The starting design is a 76-residue minibinder that lays two helices against an SH2 domain-containing protein from Helobdella robusta. All structures and outcomes here come from a prediction model, and none is measured in an assay.

Target: MLIRWYHGPITRQEAESRLRNEREGSYLIRNSESNRLDYSLSIKSSNGCVHLKIVTNHEGRFILGQCSQPFASVPKMIQYYTLNKLPIKGAEHMSLTFPVGY

Starting design: SPSSLYSLEDLKEKLEEIEEFQREYRRRARRRAAREAAGEGRTAADEEEALADEAGMRLLVAFLKEMLEELLRAQQ

Modelled complex:
């Protein structure tokens, strides 16, 4: 299911529950708890879950965490990171491999 | 042979998902309006729900746009 990886305004803790039994590289998109107009990407890693906020800069482009290039849309960002490693420091670089359906 | 990332079945599934989201979006909006009309006022939770609904709709539309662009590109 191509777009059921958007899980709506679930909490970070609920996202971790949905990813608990999933394989490494599994991911979902949800609304950010700090600002519901923003999104968060939650990813299953070898050491638990990683959560990265997707924010809009002043030009209206989307940035993943503090380290990514700007993207014109969230779908374009997701597509890019299915083919490229995530910019996560202190952990093994991963790609978005398995979308988790809702 | 065409190399589209998306099929017609993928588009149909996306449209069904959007319709389901729209039904719930409208239901939640009607509930908030009914509470306000009954004099109960708007809560912080209602405002957060409305913001999340707006963000969700924008995301689903953005994904639909990407799918249509890919399907059109594959036909060229």
């Amino acid at each position: 299911m191509l777009i059921r990886w958007y899980h709506g305004p679930i909490t970070r803790q609920e996202a971790e529950s949905r990813l608990r039994n999933e394989r490494e590289g599994s991911y979902l998109i949800r609304n950010s708890e700090s600002n519901r107009l923003d999104y968060s990407l939650s990813i299953k890693s070898s050491n638990g879950c990683v959560h990265l906020k997707i924010v809009t800069n002043h030009e209206g482009r989307f940035i993943l965490g503090q380290c990514s290039q700007p993207f014109a849309s969230v779908p374009k960002m997701i597509q890019y990171y299915t083919l490229n490693k995530l910019p996560i420091k202190g952990a093994e670089h991963m790609s978005l491999t398995f979308p988790v359906g809702y | 042979s065409p190399s589209s990332l998306y099929s017609l079945e993928d588009l149909k599934e996306k449209l069904e998902e959007i319709e389901e989201f729209q039904r719930e979006y409208r239901r939640r909006a009607r509930r908030r309006a009914a509470r306000e009309a009954a004099g109960e006022g708007r809560t912080a939770a209602d405002e957060e729900e409305a913001l999340a609904d707006e963000a969700g709709m924008r995301l689903l539309v953005a994904f639909l746009k990407e799918m249509l662009e890919e399907l059109l590109r594959a036909q060229q």

The binder's first helix runs along the target's N-terminal loop, where binder E20 forms a salt bridge with R4. The second helix crosses the target's R36, L37 and Y39, covers a hydrophobic patch around W5, Y6, V74 and P75, and pairs binder E66 with K76. Every edit changes the binder and is judged against the working design, the best so far.

## Trial 1: D10Y

D10, in the first helix, has no steady contact with the target. The predicted outcome of D10Y is no real change in binding. The tyrosine only grazes the target's M1 and L2, probably burying too little surface to matter, although binder I18 now meets target I3. D10 stays.

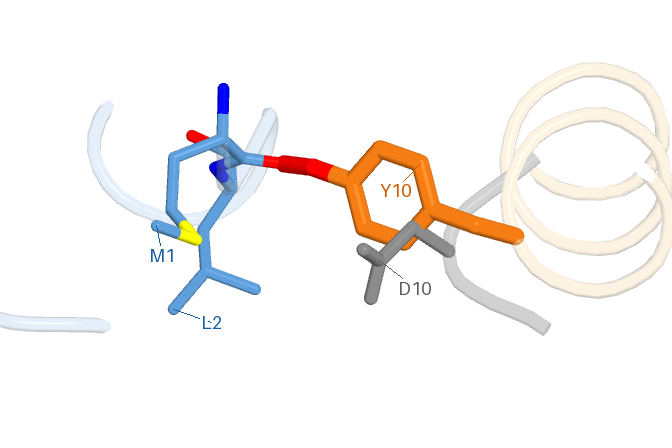
D10Y beside target M1 and L2, with the old side chain gray, the new one orange and target residues blue. Dashes in these pictures mark polar contacts in a single prediction; the text goes by what most predictions agree on, which may be fewer bonds.

## Trial 2: A55V

A55, in the second helix, rests against the target's L37 and Y39 and makes a backbone hydrogen bond with Y39. The A55V variant is predicted to associate far less readily than the working design. The model cannot place it reliably, and the edit is dropped. Valine branches close to the backbone and may be too wide for this close approach.

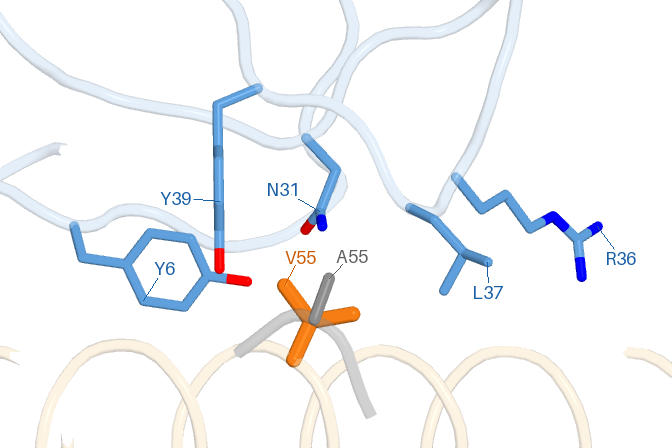
A55V with target Y6, N31, R36, L37 and Y39.

## Trial 3: G56M

Next along the helix, G56 lightly brushes the target's Y6, N31 and Y39. The G56M variant is predicted to bind far less tightly, and no dependable arrangement of the complex emerges. Sparse contact around a glycine need not mean empty space: the helix may lie too close to admit a side chain. G56 stays.

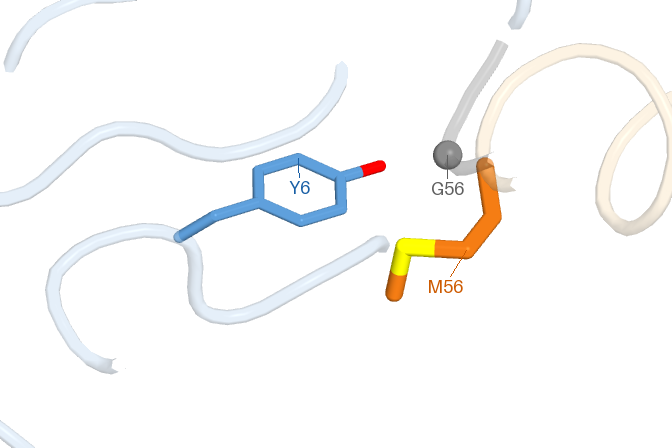
G56M with target Y6.

## Trial 4: G56Y/L59F

This trial changes the same glycine along with L59, which nestles among the target's W5, Y6, Y39 and V74. For G56Y/L59F, the computed result is a large loss of binding. The binder's placement is again uncertain. The added rings probably crowd the interface, but their effects cannot be separated. Neither edit is kept.

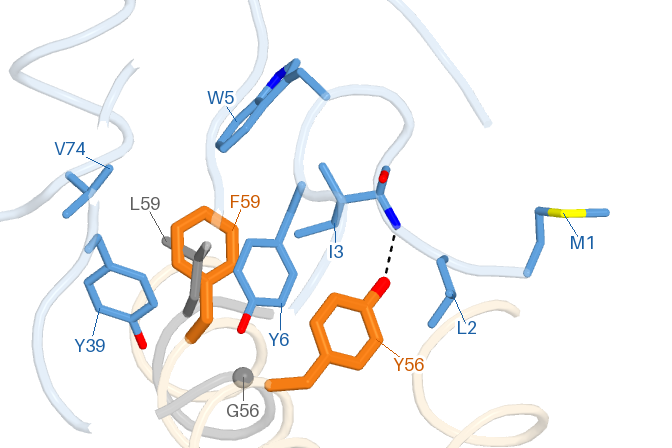
G56Y/L59F with target M1, L2, I3, W5, Y6, Y39 and V74.

## Trial 5: L5F/L60M

L5, in the binder's opening loop, skims the target's Q79, while L60, in the second helix, has no lasting contact. The predicted outcome of L5F/L60M is a gain in binding. F5 lies against target M1 and Q79, M60 reaches target Y6, and binder L59 adds target P75. The broader ring and longer chain plausibly bury more surface, though neither can claim the gain alone. Both enter the working design.

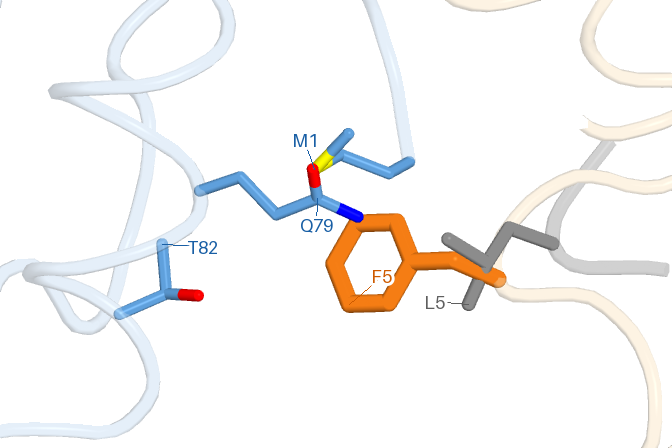
L5F with target M1, Q79 and T82.

## Trial 6: K14A

K14, in the first helix, leans on the target's I3. The K14A variant is predicted to associate more readily, and it becomes the working design. A14 touches target L2, as does binder D10, while binder E17 meets target M1 and binder E13 hydrogen bonds to the M1 backbone. Removing a long, charged side chain may let the target's largely hydrophobic N-terminus settle closer.

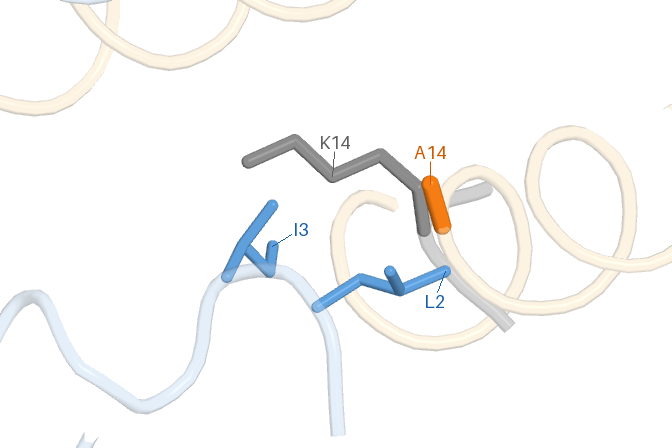
K14A with target L2 and I3.

## Trial 7: E17V

E17, in the same helix, now contacts the target's M1, L2 and I3 and hydrogen bonds to the backbone of L2 and I3. The E17V variant is predicted to bind more tightly and is carried forward. V17 sits against target I3 and R4. The glutamate's hydrogen bonds disappear, as do binder E13's bond to target M1 and the contacts of binder E13 and A14 with target L2. The contacts do not explain the gain, though valine may be cheaper to bury than a charged group.

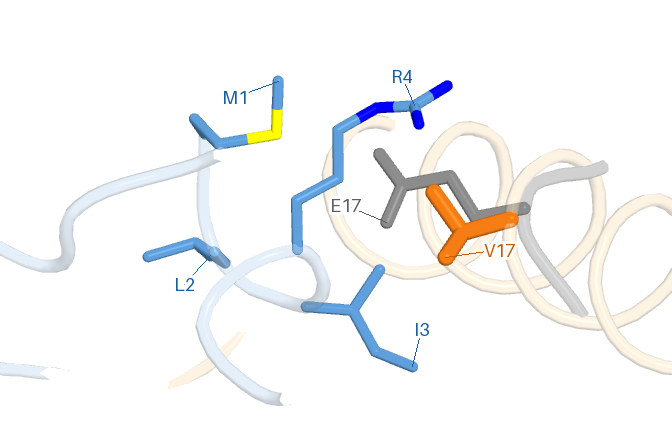
E17V with target M1, L2, I3 and R4.

## Trial 8: E20L

A turn further on, E20 forms the salt bridge with the target's R4. For E20L, the computed result is a large loss of binding. Leucine finds no steady partner, so the likely cause is a charge pair removed with nothing to replace it. E20 stays.

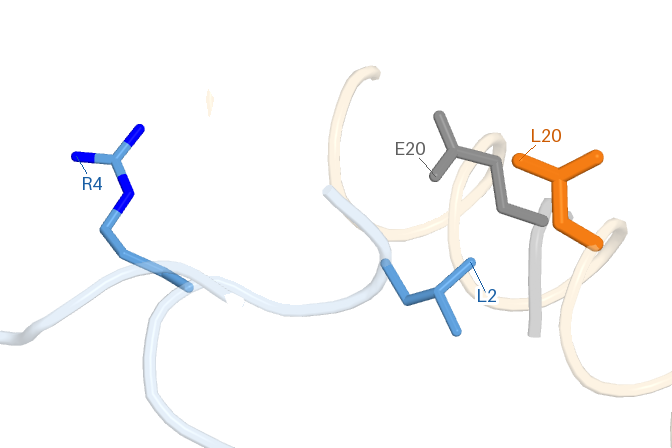
E20L with target L2 and R4.

## Trial 9: A14L/L59Q

A14 now touches the target's I3, and L59 sits among the target's W5, Y6, Y39, V74 and P75. The predicted outcome of A14L/L59Q is a large loss of binding, with no trustworthy placement of the binder. Burying a polar glutamine in that hydrophobic patch is a plausible cause, but the added bulk of L14 could also contribute. Both edits are dropped.

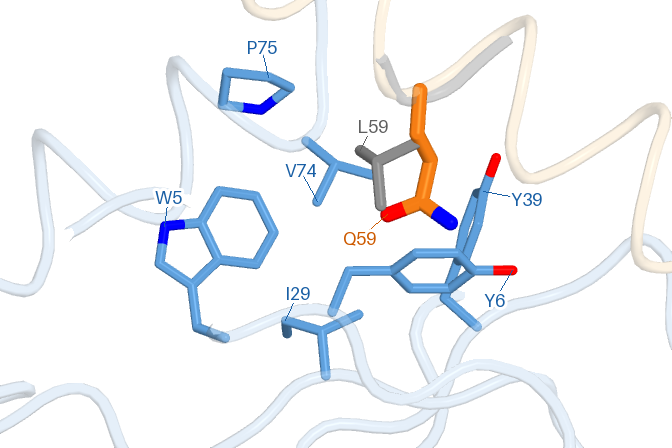
L59Q, laid onto the earlier design's pose, with target W5, Y6, I29, Y39, V74 and P75.

## Trial 10: F63L

F63, in the second helix, contacts the target's I3, W5 and P75. The F63L variant is predicted to associate more readily and becomes the working design. L63 keeps target W5 and P75 but gives up I3. A smaller side chain that is still hydrophobic may let the helix seat more comfortably.

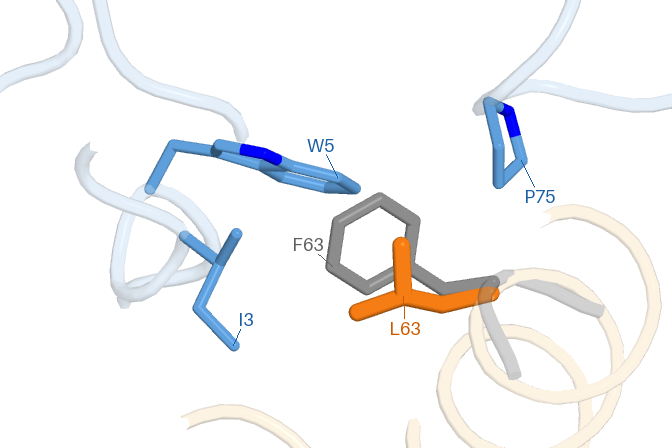
F63L with target I3, W5 and P75.

## Trial 11: L59W

L59 still occupies the patch formed by the target's W5, Y6, Y39, V74 and P75. The L59W variant is predicted to bind less tightly. Tryptophan keeps these partners, reaches target I29 and adds a backbone hydrogen bond with Y39, but binder M60 loses target Y6. The large ring may fit only by displacing its neighbor, so extra contacts need not mean a better interface. L59 stays.

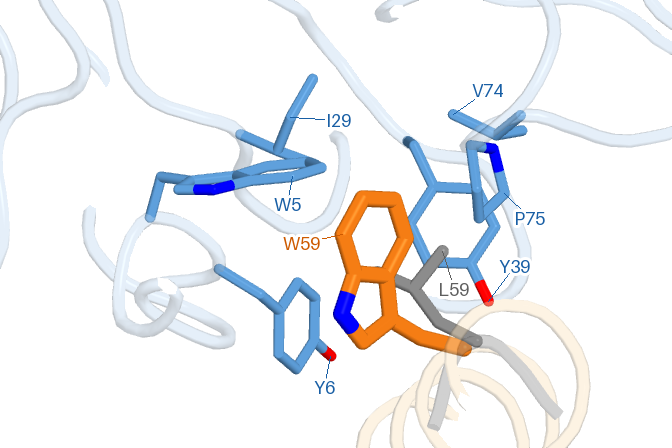
L59W with target W5, Y6, I29, Y39, V74 and P75.

## Trial 12: M60V

M60 lies against the target's Y6. For M60V, the computed result is a loss of binding. Valine makes no lasting contact, just as the original leucine made none, which suggests that methionine's reach is what suits this position. M60 stays.

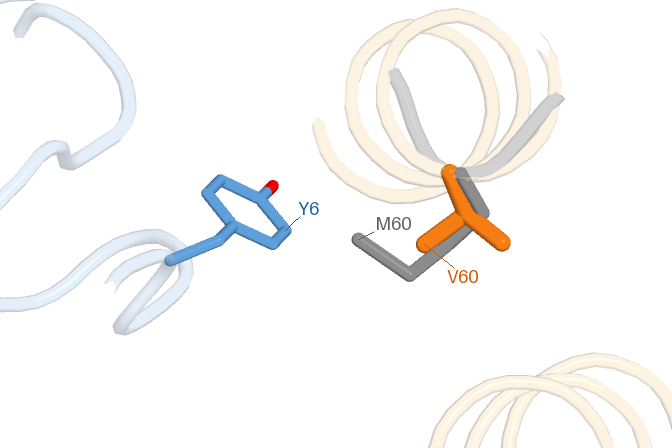
M60V with target Y6.

## Trial 13: A52S

A52, earlier in the second helix, touches the target's P9 and R36. The predicted outcome of A52S is essentially unchanged binding. Serine keeps P9 and loses R36. It is probably tolerated because it is nearly as small as alanine, but it offers no advantage, and A52 stays.

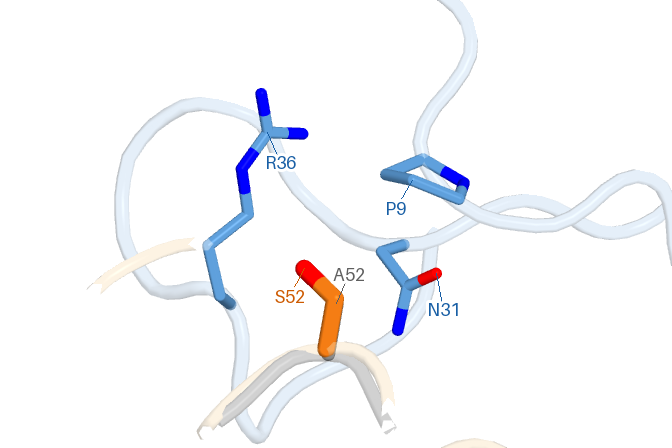
A52S with target P9, N31 and R36.

## Trial 14: L63K

L63 rests on the target's W5 and P75. The L63K variant is predicted to associate far less readily and is discarded. Lysine keeps P75 but trades W5 for I3. Binder V17, I18 and M60 also meet target I3, while binder E13 leaves it, F5 loses target T82, and D10 loses a hydrogen bond to the target's M1 backbone. A charge probably sits poorly on this hydrophobic surface and unsettles the nearby N-terminus.

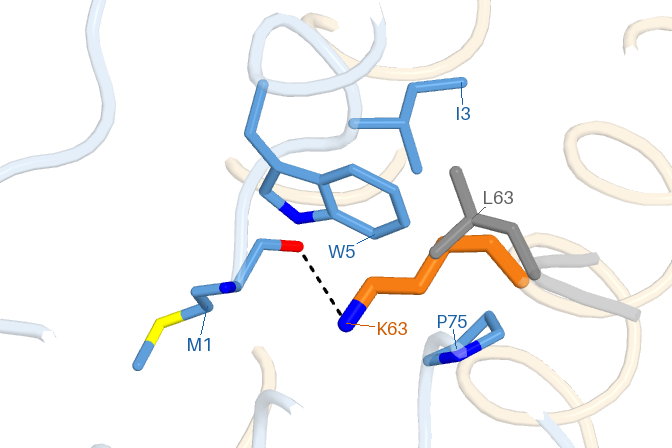
L63K with target M1, I3, W5 and P75.

## Trial 15: G56A

G56 makes only glancing contact with the target's Y6 and Y39. The G56A variant is predicted to bind far less tightly. The new methyl group presses on target Y6. Elsewhere, the binder's F5 and its own Y6 shift from target M1 to L2, and binder D10 loses its hydrogen bond to M1. Together with the methionine and tyrosine variants, this suggests there is no room for any side chain. G56 stays.

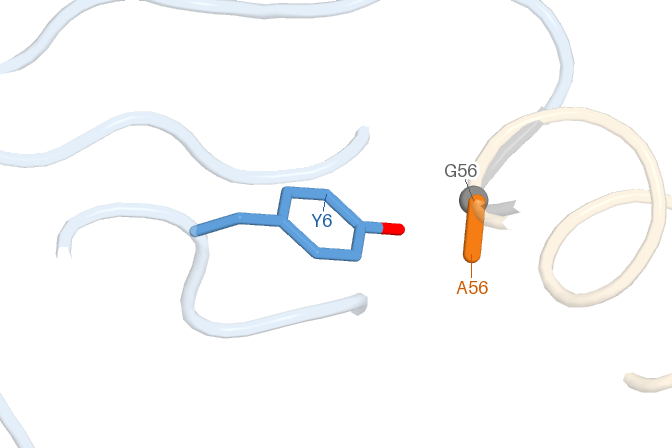
G56A with target Y6.

## Trial 16: A55E

A55 still meets the target's L37 and Y39. For A55E, the computed result is a large loss of binding, so A55 stays. Glutamate keeps L37 and the backbone hydrogen bond with Y39, but no longer packs against that tyrosine. Binder F5, Y6 and D10 release target M1, while binder E13 bonds to its backbone and binder L63 and M67 reach target I3. As with valine, the site seems too tight, and burying a charge may add to the cost.

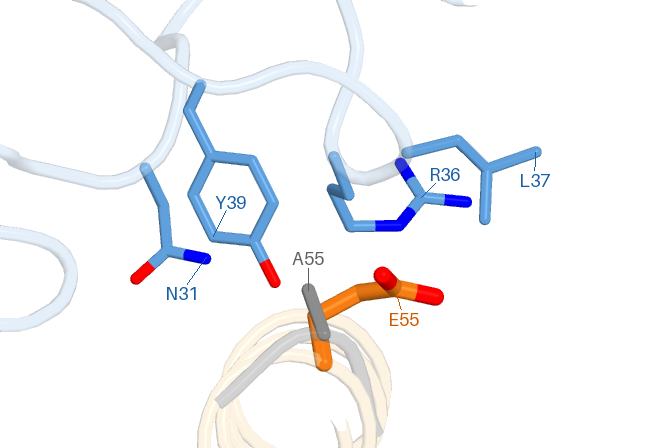
A55E with target N31, R36, L37 and Y39.

## What this target wants

The best design overall carries L5F/K14A/E17V/L60M/F63L. It is predicted to bind far better than the starting design, and its interface is modelled with confidence.

Final design: SPSSFYSLEDLKEALEVIEEFQREYRRRARRRAAREAAGEGRTAADEEEALADEAGMRLMVALLKEMLEELLRAQQ

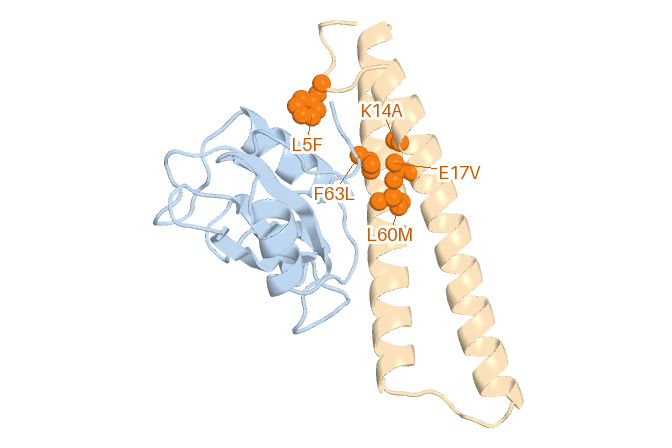
The whole final complex, with the target pale blue, the binder pale orange and side chains that differ from the start as orange spheres.

The predictions favor a second helix that lies very close to the target, with alanine at binder position 55 against target L37 and Y39, and glycine at 56. Position 52 accepts alanine or serine. The target's hydrophobic patch favors moderate size: binder leucines at 59 and 63 cover W5 and P75, and a methionine at 60 reaches target Y6.

Along the target's N-terminus, the predictions favor small nonpolar residues, alanine at binder position 14 and valine at 17. Binder F5 covers target M1, Q79 and T82, though it is never tested alone. Charges belong where they have partners, above all binder E20 with target R4. Binder E48 and E66 also pair with target R36 and K76, but no trial tests their importance.

The changes that the predictions disfavor are added bulk at binder positions 55 and 56, large rings at 59 or 63, a short side chain at 60, a charge on the hydrophobic patch, and loss of the salt bridge to the target's R4.